Antibody Fv design against Hamiltonella HU-beta

The target is DNA-binding protein HU-beta from Hamiltonella.

Target sequence: MNKTELIGEIAENAGITKAKAKLVLDTLLKRITESLKNHESVQLMGFGTFKIKPRKARNARNPKTGEPMKIPACDVPTLSFGKFLKNELKGSQSVEKKTRSVAPVGKKQKTAAK

Starting Fv, numbered sequentially along each chain: VH: QVQLQESGPGLVAPSQSLSITCTVSGFSLTDYGVNWVRQPPGKGLEWLGMILSDGRTRYNSALKSRLSISKDNSKSQVFLKMNSLHTDDTARYYCARFKGNAMDYWGQGTTVTVSS VL: DIVLTQSPASLSASVGETVTITCRASGNIGDSLAWYQQKQGKSPQLLVYYADDLRDGVPSRFSGSGSGTQYSLKINSLQPDDFGSYYCQHNISSLTFGGGTKLEIK

Backbone model:
């Protein structure tokens, strides 16, 4: 699924235009980017945390010359997933998966599209 | 190589304003934010506020009405101003570099005494 | 705002012992927790960030753990240089310190 397809699903599910869904998603991504540039994390409860983690300086070799070189410390954008999301993925792979695939259809008349 | 140095007035009378300068070296204020933290004698640490690399400020909500934080990127300086001082504002004042959602380098601090 | 409560407020221990200091948050702070050591008359020093990431140069006998609302700093095999005050800190909505834990030599 790409960004354009995600915008379409958000628009449909939320009952808004694709233009408005795009504005919401672009604003979200912009705010996350701005927070990370400031070394601030963005915590989405029940999902995960966007953050900057320092990466240690390390010794290496120049792949072109073979000479020793030092890779400096740098800051790396990271997404750490929350415990709730990790547990849900494990649950969906468990024995409970069979009972979900047979879900009753008694609510179908409520799903008429508008 | 990363260093922060606070410079303040030492002694200040009640009801007046406090101004402290944090001079930084070894990094750019366009890359990292700076926090202000104080510690009253024999007590714990209290966050006052911060200025982010992009110039946005955040303040401790209990002190926000009395605080102003600004910076001069070209001079590598961050400024703290606190209005309407009371004797309870007597503390050691620190500036500290903001990195990784924490404060990785601290100044030595400067003591400010509010007394008549 | 999310309050941090440290316990114990003070603690006496001997060199070579293992101690654990706790920090409780009044709301979920995820991994937004740092630990600091402050020796008498000195500035605080960062030990741990993101709950369990040890700062470069900090001895491996220090370790942080926890998530959500419960966090711990563990110090194995206490050294004379480890005595002082310890603070936890989060940065959710605003930056907040815990009340501190004073670690004294027995």
């Amino acid at each position: 699924m790409n960004k354009t397809e995600l915008i379409g699903e958000i628009a449909e599910n939320a009952g808004i235009t694709k233009a408005k869904a795009k504005l919401v998603l672009d604003t979200l991504l912009k705010r996350i980017t701005e927070s990370l540039k400031n070394h601030e994390s963005v915590q989405l409860m029940g999902f995960g945390t966007f953050k900057i983690k320092p990466r240690k300086a390390r010794n290496a070799r120049n792949p072109k010359t073979g000479e020793p070189m030092k890779i400096p410390a740098c800051d790396v954008p990271t997404l750490s997933f929350g415990k709730f999301l990790k547990n849900e993925l494990k649950g969906s792979q468990s024995v409970e998966k069979k009972t979900r695939s047979v879900a009753p259809v008694g609510k179908k008349q409520k799903t008429a599209a508008k | 190589q990363v260093q922060l140095q606070e410079s303040g007035p030492g002694l200040v009378a009640p009801s007046q304003s406090l101004s402290i300068t944090c001079t930084v070296s070894g990094f750019s204020l366009t890359d990292y934010g700076v926090n202000w933290v104080r510690q009253p004698p024999g007590k714990g640490l209290e966050w006052l506020g911060m200025i982010l690399s992009d110039g946005r400020t955040r303040y401790n909500s209990a002190l926000k009405s009395r605080l102003s934080i600004s910076k001069d990127n070209s001079k590598s300086q961050v400024f703290l101003k606190m209005n309407s001082l009371h004797t309870d504002d007597t503390a050691r004042y620190y500036c500290a570099r903001f990195k990784g959602n924490a404060m990785d380098y601290w100044g030595q601090g400067t003591t400010v005494t509010v007394s008549s | 705002d999310i309050v941090l409560t440290q316990s114990p407020a003070s603690l006496s221990a001997s060199v070579g012992e293992t101690v654990t200091i706790t920090c409780r948050a009044s709301g979920n702070i995820g991994d937004s927790l740092a630990w600091y050591q402050q020796k008498q008359g000195k500035s605080p020093q960062l030990l741990v960030y993101y709950a369990d990431d040890l700062r470069d140069g900090v001895p491996s006998r220090f370790s942080g753990s926890g998530s959500g609302t419960q966090y711990s700093l563990k110090i194995n095999s206490l050294q004379p240089d480890d005595f002082g005050s310890y603070y936890c800190q989060h940065n959710i909505s605003s930056l907040t310190f815990g009340g501190g834990t004073k670690l004294e030599i027995k």

All structures and effects on binding described here are computed predictions, not laboratory measurements.

Trial 1. Heavy S53D/F98Y is computed to be unfavorable relative to the starting design, which remains the parent. In the parent, heavy Ser53 hydrogen-bonds to target Asn38, and heavy Phe98 rests against target His39 and Glu40. The edits add a charge and a hydroxyl beside this loop, but the variant cannot be placed reliably, so their contacts are unknown.

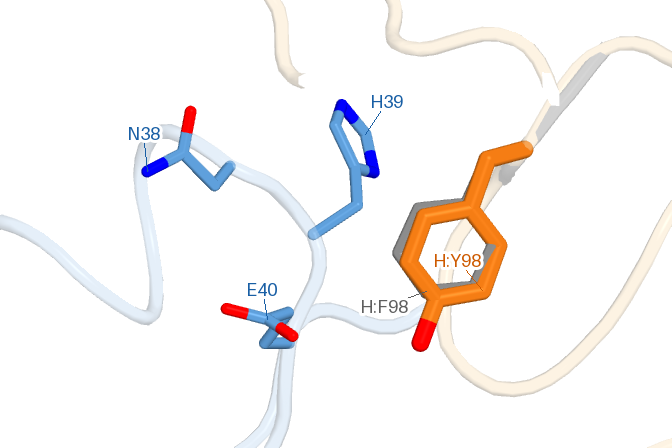
Heavy F98Y on the parent's pose near target Asn38, His39 and Glu40, with the old side chain gray, the new one orange and target residues blue. Throughout, dashed lines are the polar contacts of just the one model drawn; the description keeps to bonds found in a majority of the models.

Trial 2. Heavy K99N/light I29S is expected to be a weaker binder. Heavy Lys99 lies against target Pro54 and forms a salt bridge with target Asp75, while light Ile29 only grazes target Gln43. A neutral asparagine cannot keep that bridge, which may matter, though the variant's pose is uncertain.

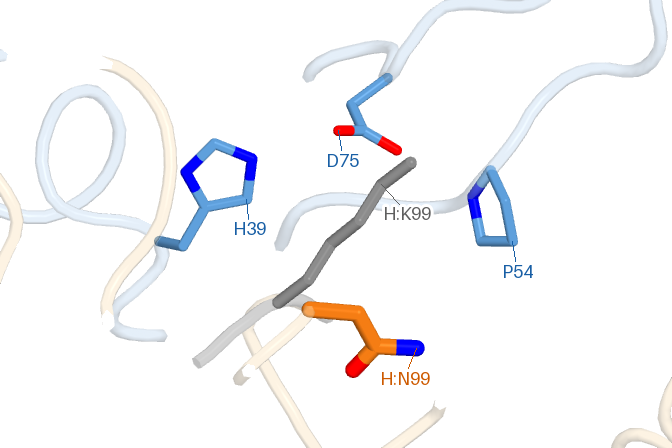
Heavy K99N with target His39, Pro54 and Asp75.

Trial 3. For heavy D54R/light Y49P, the computed effect is unfavorable. Heavy Asp54 hydrogen-bonds to target Asn38, and light Tyr49, a framework residue, touches target Pro54. No dependable pose emerges. The charge reversal could disturb the first contact, and proline could distort the framework beneath the second.

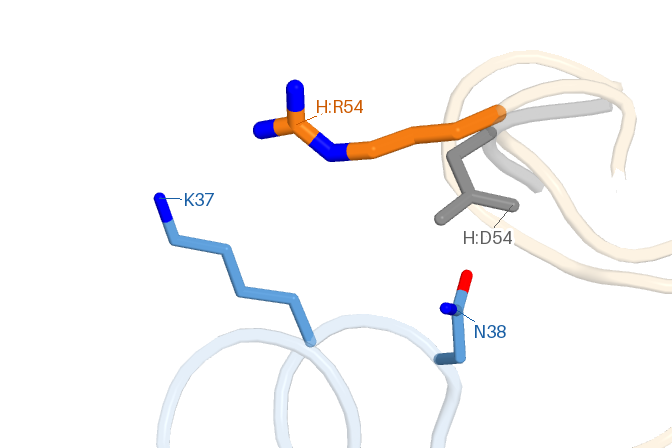
Heavy D54R laid onto the parent's pose, beside target Lys37 and Asn38.

Trial 4. Heavy Y32R/light Y50S is also expected to bind more weakly. Heavy Tyr32 leans on target His39. Light Tyr50 lies along target Lys51, Ile52 and Lys53 and hydrogen-bonds to the Ile52 backbone. Removing both rings plausibly costs packing surface, but the new arrangement is unresolved.

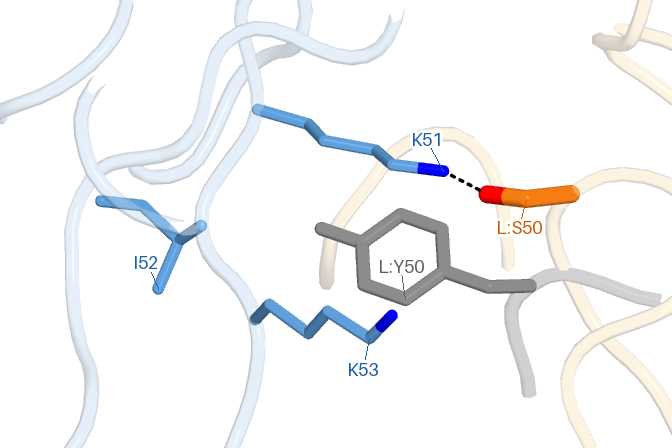
Light Y50S with target Lys51, Ile52 and Lys53.

Trial 5. Heavy Y32N/R58E is computed to be about neutral, and the parent stays. Heavy Asn32 hydrogen-bonds to target His39 where tyrosine packed. Heavy Glu58 replaces a salt bridge to target Glu40 with a like charge nearby. The pose shifts, however, so that heavy Arg56 pairs with Glu40 and heavy Lys99 meets His39, which may compensate.

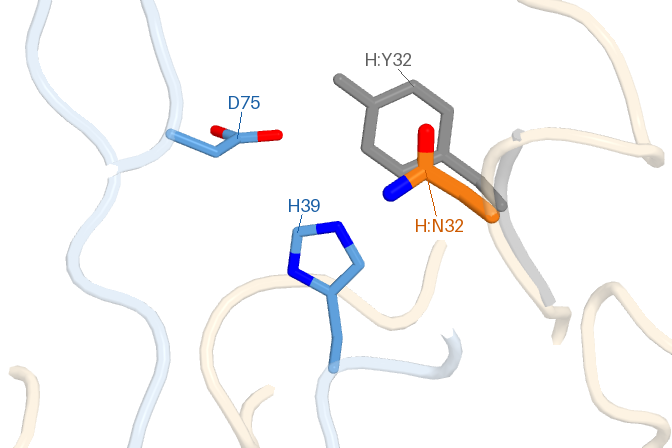
Heavy Y32N with target His39 and Asp75.

Trial 6. Heavy L52Y/F98G is computed to be unfavorable. In the parent, heavy Leu52 and Phe98 together cover target Asn38, His39 and Glu40. Tyrosine adds bulk at one position while glycine removes the side chain at the other. This may spoil the fit, though there is no trustworthy pose to confirm it.

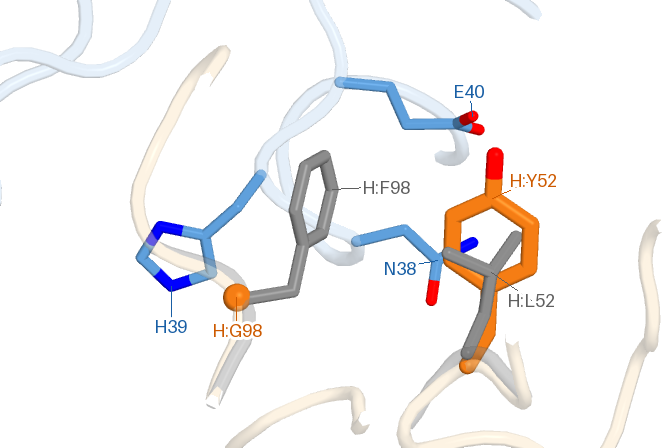
Heavy L52Y/F98G on the parent's pose, with target Asn38, His39 and Glu40.

Trial 7. With heavy S53D/light Y50Q, a weaker binder is expected. Aspartate puts a charge where heavy Ser53 bonds to target Asn38, and glutamine lacks the flat ring that light Tyr50 lays along the target strand from Lys51 to Lys53. Either could be responsible, and the variant's placement is unclear.

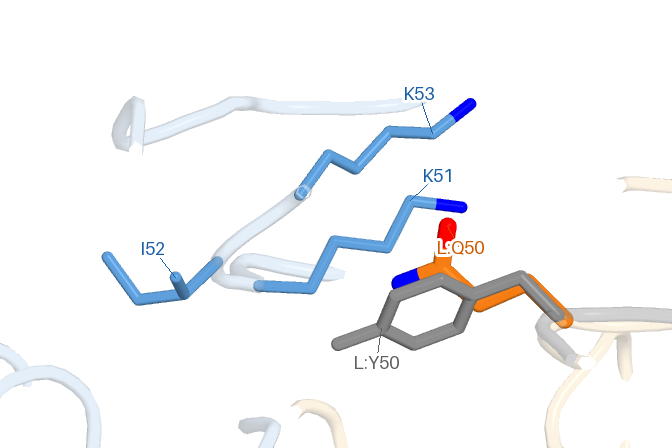
Light Y50Q on the parent's pose, with target Lys51, Ile52 and Lys53.

Trial 8. Heavy D54S/light Y50R is computed to be unfavorable. Serine shortens heavy Asp54, a hydrogen-bond partner of target Asn38. Arginine brings a positive charge to where light Tyr50 meets target Lys51 and Lys53. Repulsion could add to the loss of the tyrosine, but the pose is too uncertain to tell.

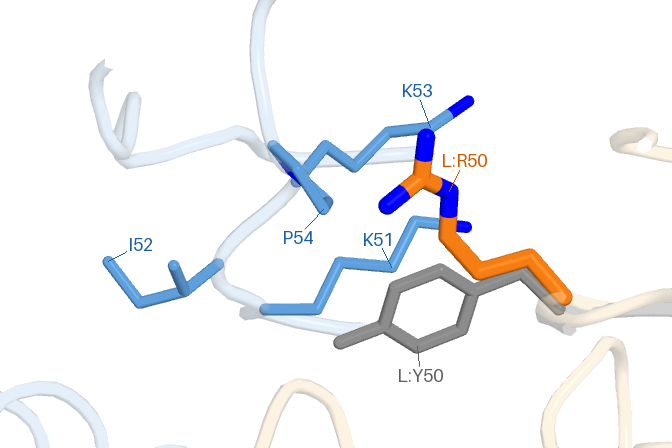
Light Y50R on the parent's pose, along target Lys51 to Pro54.

Trial 9. Heavy R56Y/light I29S gives what is expected to be a weaker binder. Heavy Arg56 sits near the like charge of target Arg31, so removing it might seem helpful, and light Ile29 hardly reaches target Gln43. These contacts do not explain the result, and no reliable new ones are available.

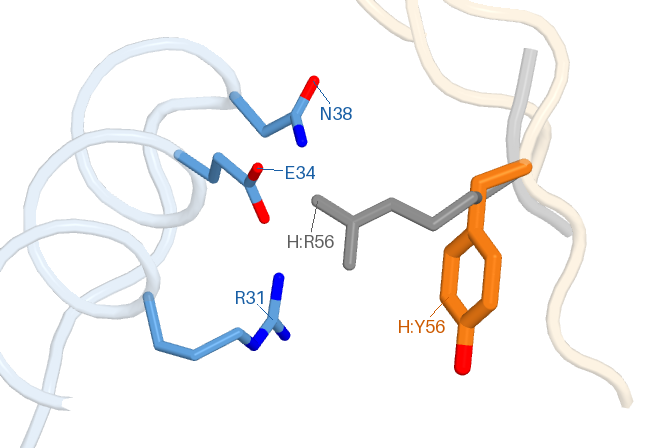
Heavy R56Y on the parent's pose, with target Arg31, Glu34 and Asn38.

Trial 10. Heavy Y32F/light D53N is computed to be unfavorable. Heavy Phe32 keeps the ring that meets target His39 but lacks the hydroxyl, and light Asn53 gives up the charge that pairs with target Lys53. Although both changes are conservative, the variant has no well-defined pose. The missing charge is one possible cause.

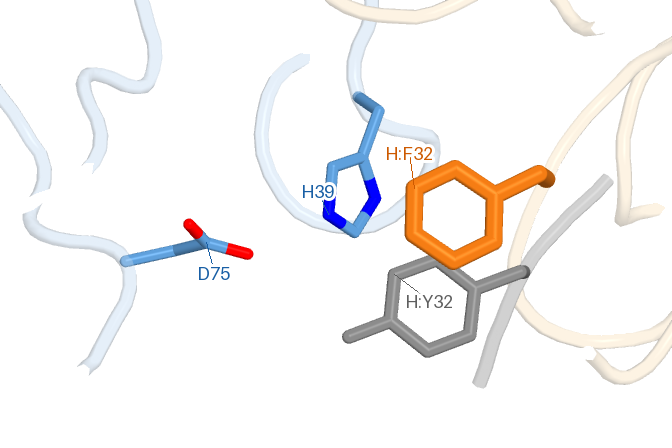
Heavy Y32F with target His39 and Asp75.

Trial 11. Heavy L52F/K99Y is expected to be a stronger binder and becomes the parent. Heavy Phe52 covers target Asn38 and Glu40, as leucine did. Heavy Tyr99 trades the salt bridge with target Asp75 for a hydrogen bond and extends its packing from target Pro54 to His39, Ile52 and Asp75 as well. As the pose shifts, heavy Gly100 bonds backbone to backbone with target His39, heavy Asn101 bonds to the target Ser41 backbone, and light Asn91 to target Glu40. Heavy Asp54 loses a backbone hydrogen bond, and light Asp31 and Tyr50 lose some packing. The new tyrosine's broad contact probably outweighs these losses, though neither edit is tested alone.

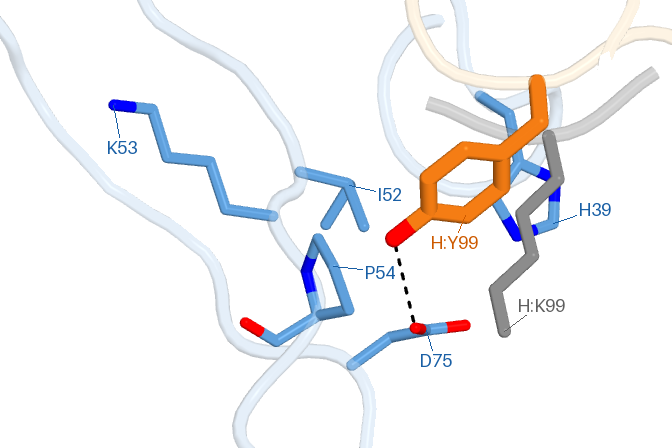
Heavy K99Y with target His39, Ile52, Lys53, Pro54 and Asp75.

Trial 12. Against this parent, heavy Y32W/G100K is computed to be unfavorable. Heavy Trp32 still rests on target His39. Heavy Lys100 keeps glycine's backbone bond and adds contact with target Ile52 and a salt bridge to target Asp75. Yet the pose moves, and heavy Tyr99 loses its packing on target Ile52, Pro54 and Asp75, suggesting that lysine competes for the same surface.

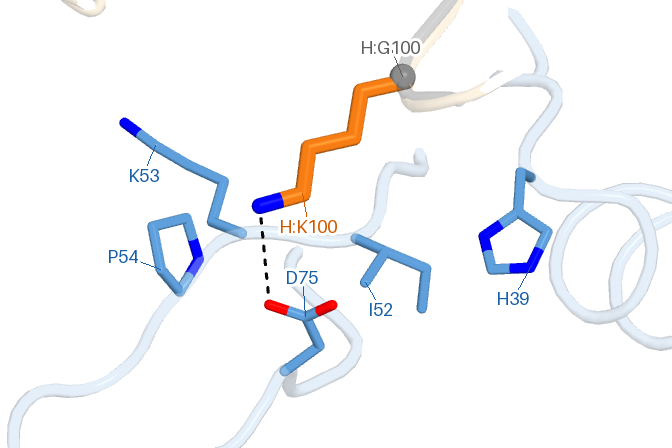
Heavy G100K, with the parent laid onto the new pose, near target His39, Ile52, Pro54 and Asp75.

Trial 13. Heavy R58E/light G30D leaves expected binding about unchanged and is not carried forward. Heavy Glu58 loses the salt bridge to target Glu40 and finds no steady partner. Light Asp30 packs against target Met45, which glycine only brushed, and bonds to the target Gly46 backbone. The shifted pose adds a hydrogen bond from heavy Tyr32 to target His39 but takes heavy Phe52 and Asp54 off target Asn38. Gains and losses appear to cancel.

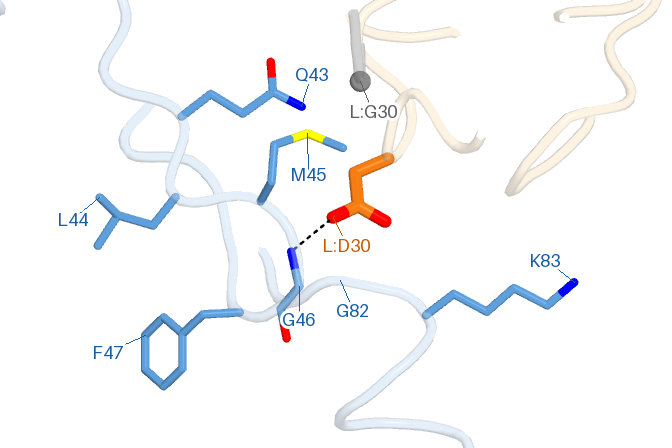
Light G30D with target Gln43, Met45, Gly46 and nearby residues.

Trial 14. Light N28L/Y50W is expected to be a weaker binder. Light Leu28 touches target Met45, as asparagine did. Light Trp50 stays against target Lys51 and Lys53 and reaches target Ser41, but lacks tyrosine's hydrogen bond to the target Ile52 backbone. Target Glu40 also switches from heavy Arg58 to heavy Arg56 and loses its bond with light Asn91. The larger ring seemingly does not repay the lost hydrogen bonds.

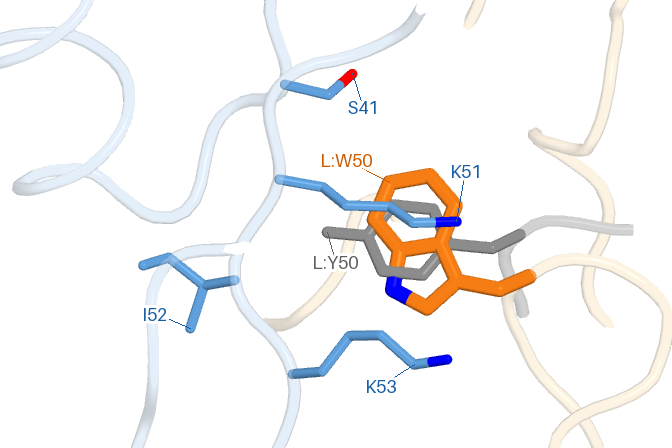
Light Y50W with target Ser41, Lys51, Ile52 and Lys53.

Trial 15. Heavy N101D/light S32T is computed to be favorable, and both edits pass into the parent. Heavy Asp101 keeps the hydrogen bonds to the side chain and backbone of target Ser41 and now packs against it, despite the like charge of target Glu40 nearby. Light Thr32, with its extra methyl group, settles against target Gln43, which serine scarcely reached. Light Asp31 gains packing and a hydrogen bond at target Thr49. A closer fit from either edit could explain the gain.

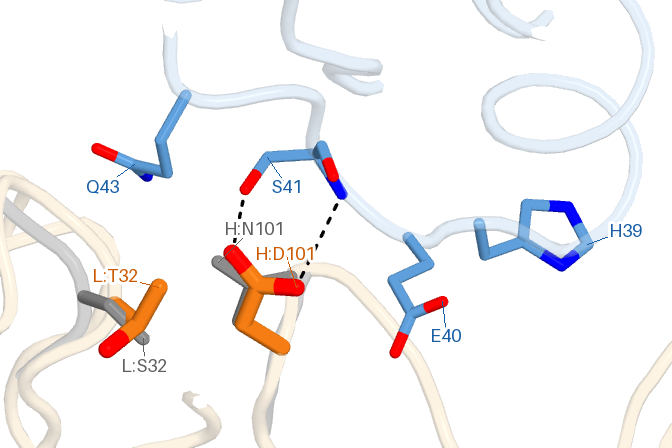
Heavy N101D/light S32T with target His39, Glu40, Ser41 and Gln43.

Trial 16. From heavy R56K/light D56E, a stronger binder is expected, and it becomes the parent. Heavy Arg56 only skimmed target Asn38, and its lysine replacement sits near the like charge of target Arg31. Light Glu56 lies against target Lys56, where aspartate made a salt bridge. Both edits preserve charge, and the contacts do not account for the improvement.

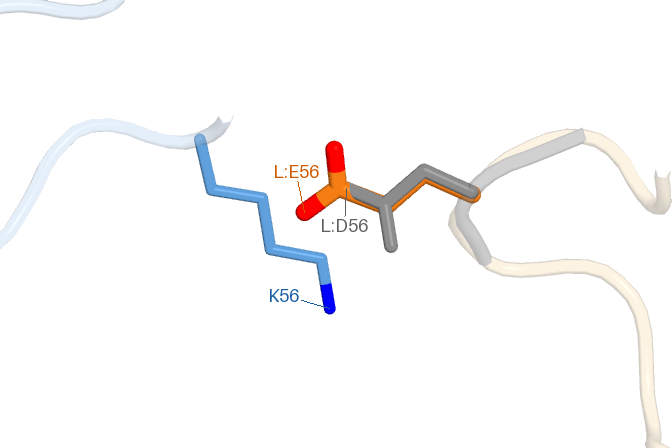
Light D56E beside target Lys56, with the earlier binder laid onto the new pose.

Trial 17. Heavy F98L/G100N is computed to be strongly unfavorable. Heavy Leu98 makes only glancing contact with target His39 and Glu40, which phenylalanine covered. Heavy Asn100 keeps the backbone bond and adds hydrogen bonds to target His39 and the Ile52 backbone, also packing against Ile52. Meanwhile heavy Tyr99 comes off target Ile52 and Pro54, and light Asp31 loses a backbone hydrogen bond with target Gln43. The added polar contacts apparently cannot replace the aromatic packing.

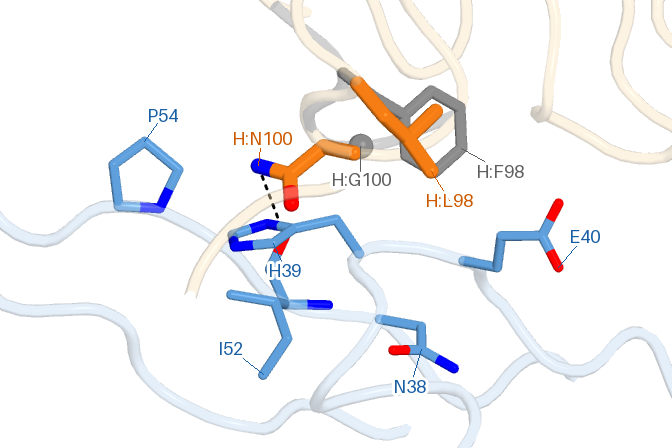
Heavy F98L/G100N with target Asn38, His39, Glu40, Ile52 and Pro54.

The best design is the one from trial 16, carrying heavy L52F/R56K/K99Y/N101D and light S32T/D56E. It is expected to be a much stronger binder than the starting Fv, although its interface is predicted with only moderate confidence.

Final sequence: VH: QVQLQESGPGLVAPSQSLSITCTVSGFSLTDYGVNWVRQPPGKGLEWLGMIFSDGKTRYNSALKSRLSISKDNSKSQVFLKMNSLHTDDTARYYCARFYGDAMDYWGQGTTVTVSS VL: DIVLTQSPASLSASVGETVTITCRASGNIGDTLAWYQQKQGKSPQLLVYYADDLREGVPSRFSGSGSGTQYSLKINSLQPDDFGSYYCQHNISSLTFGGGTKLEIK

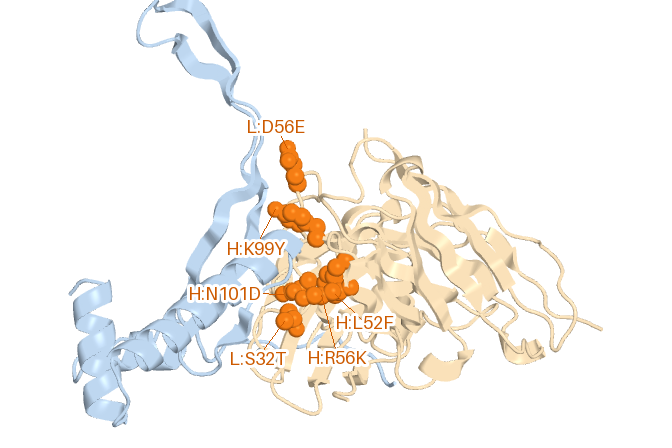
The final complex, with the target pale blue, the binder pale orange and side chains that differ from the start as orange spheres.

Because every edit comes in a pair, the preferences at single positions are inferences. The predictions favor aromatic cover of the target loop from Asn38 to Ser41 and the target strand from Lys51 to Pro54. Heavy Tyr32, Phe52 and Phe98 lie on the loop, light Tyr50 lies on the strand and bonds to its backbone, and heavy Tyr99 spans both while bonding to target Asp75. Glycine at heavy position 100 seems to leave that tyrosine the room it needs.

Around these rings, the predictions favor short polar side chains: heavy Ser53 and Asp54 at target Asn38, heavy Asp101 at target Ser41, and light Thr32 at target Gln43. The acidic light Asp31, Asp53 and Glu56 face target Lys51, Lys53 and Lys56, respectively. Not every salt bridge appears essential, since those of heavy Lys99 and light Asp56 disappear in favorable trials, and reversing the charge of heavy Arg58 is about neutral in both pairings tried.

The predictions argue against replacing heavy Phe98 or light Tyr50, even with another aromatic residue, and, less clearly, against changing heavy Ser53, heavy Asp54 or light Ile29. They also disfavor lysine or asparagine at heavy position 100, whose new contacts appear to come at the expense of the packing made by heavy Tyr99.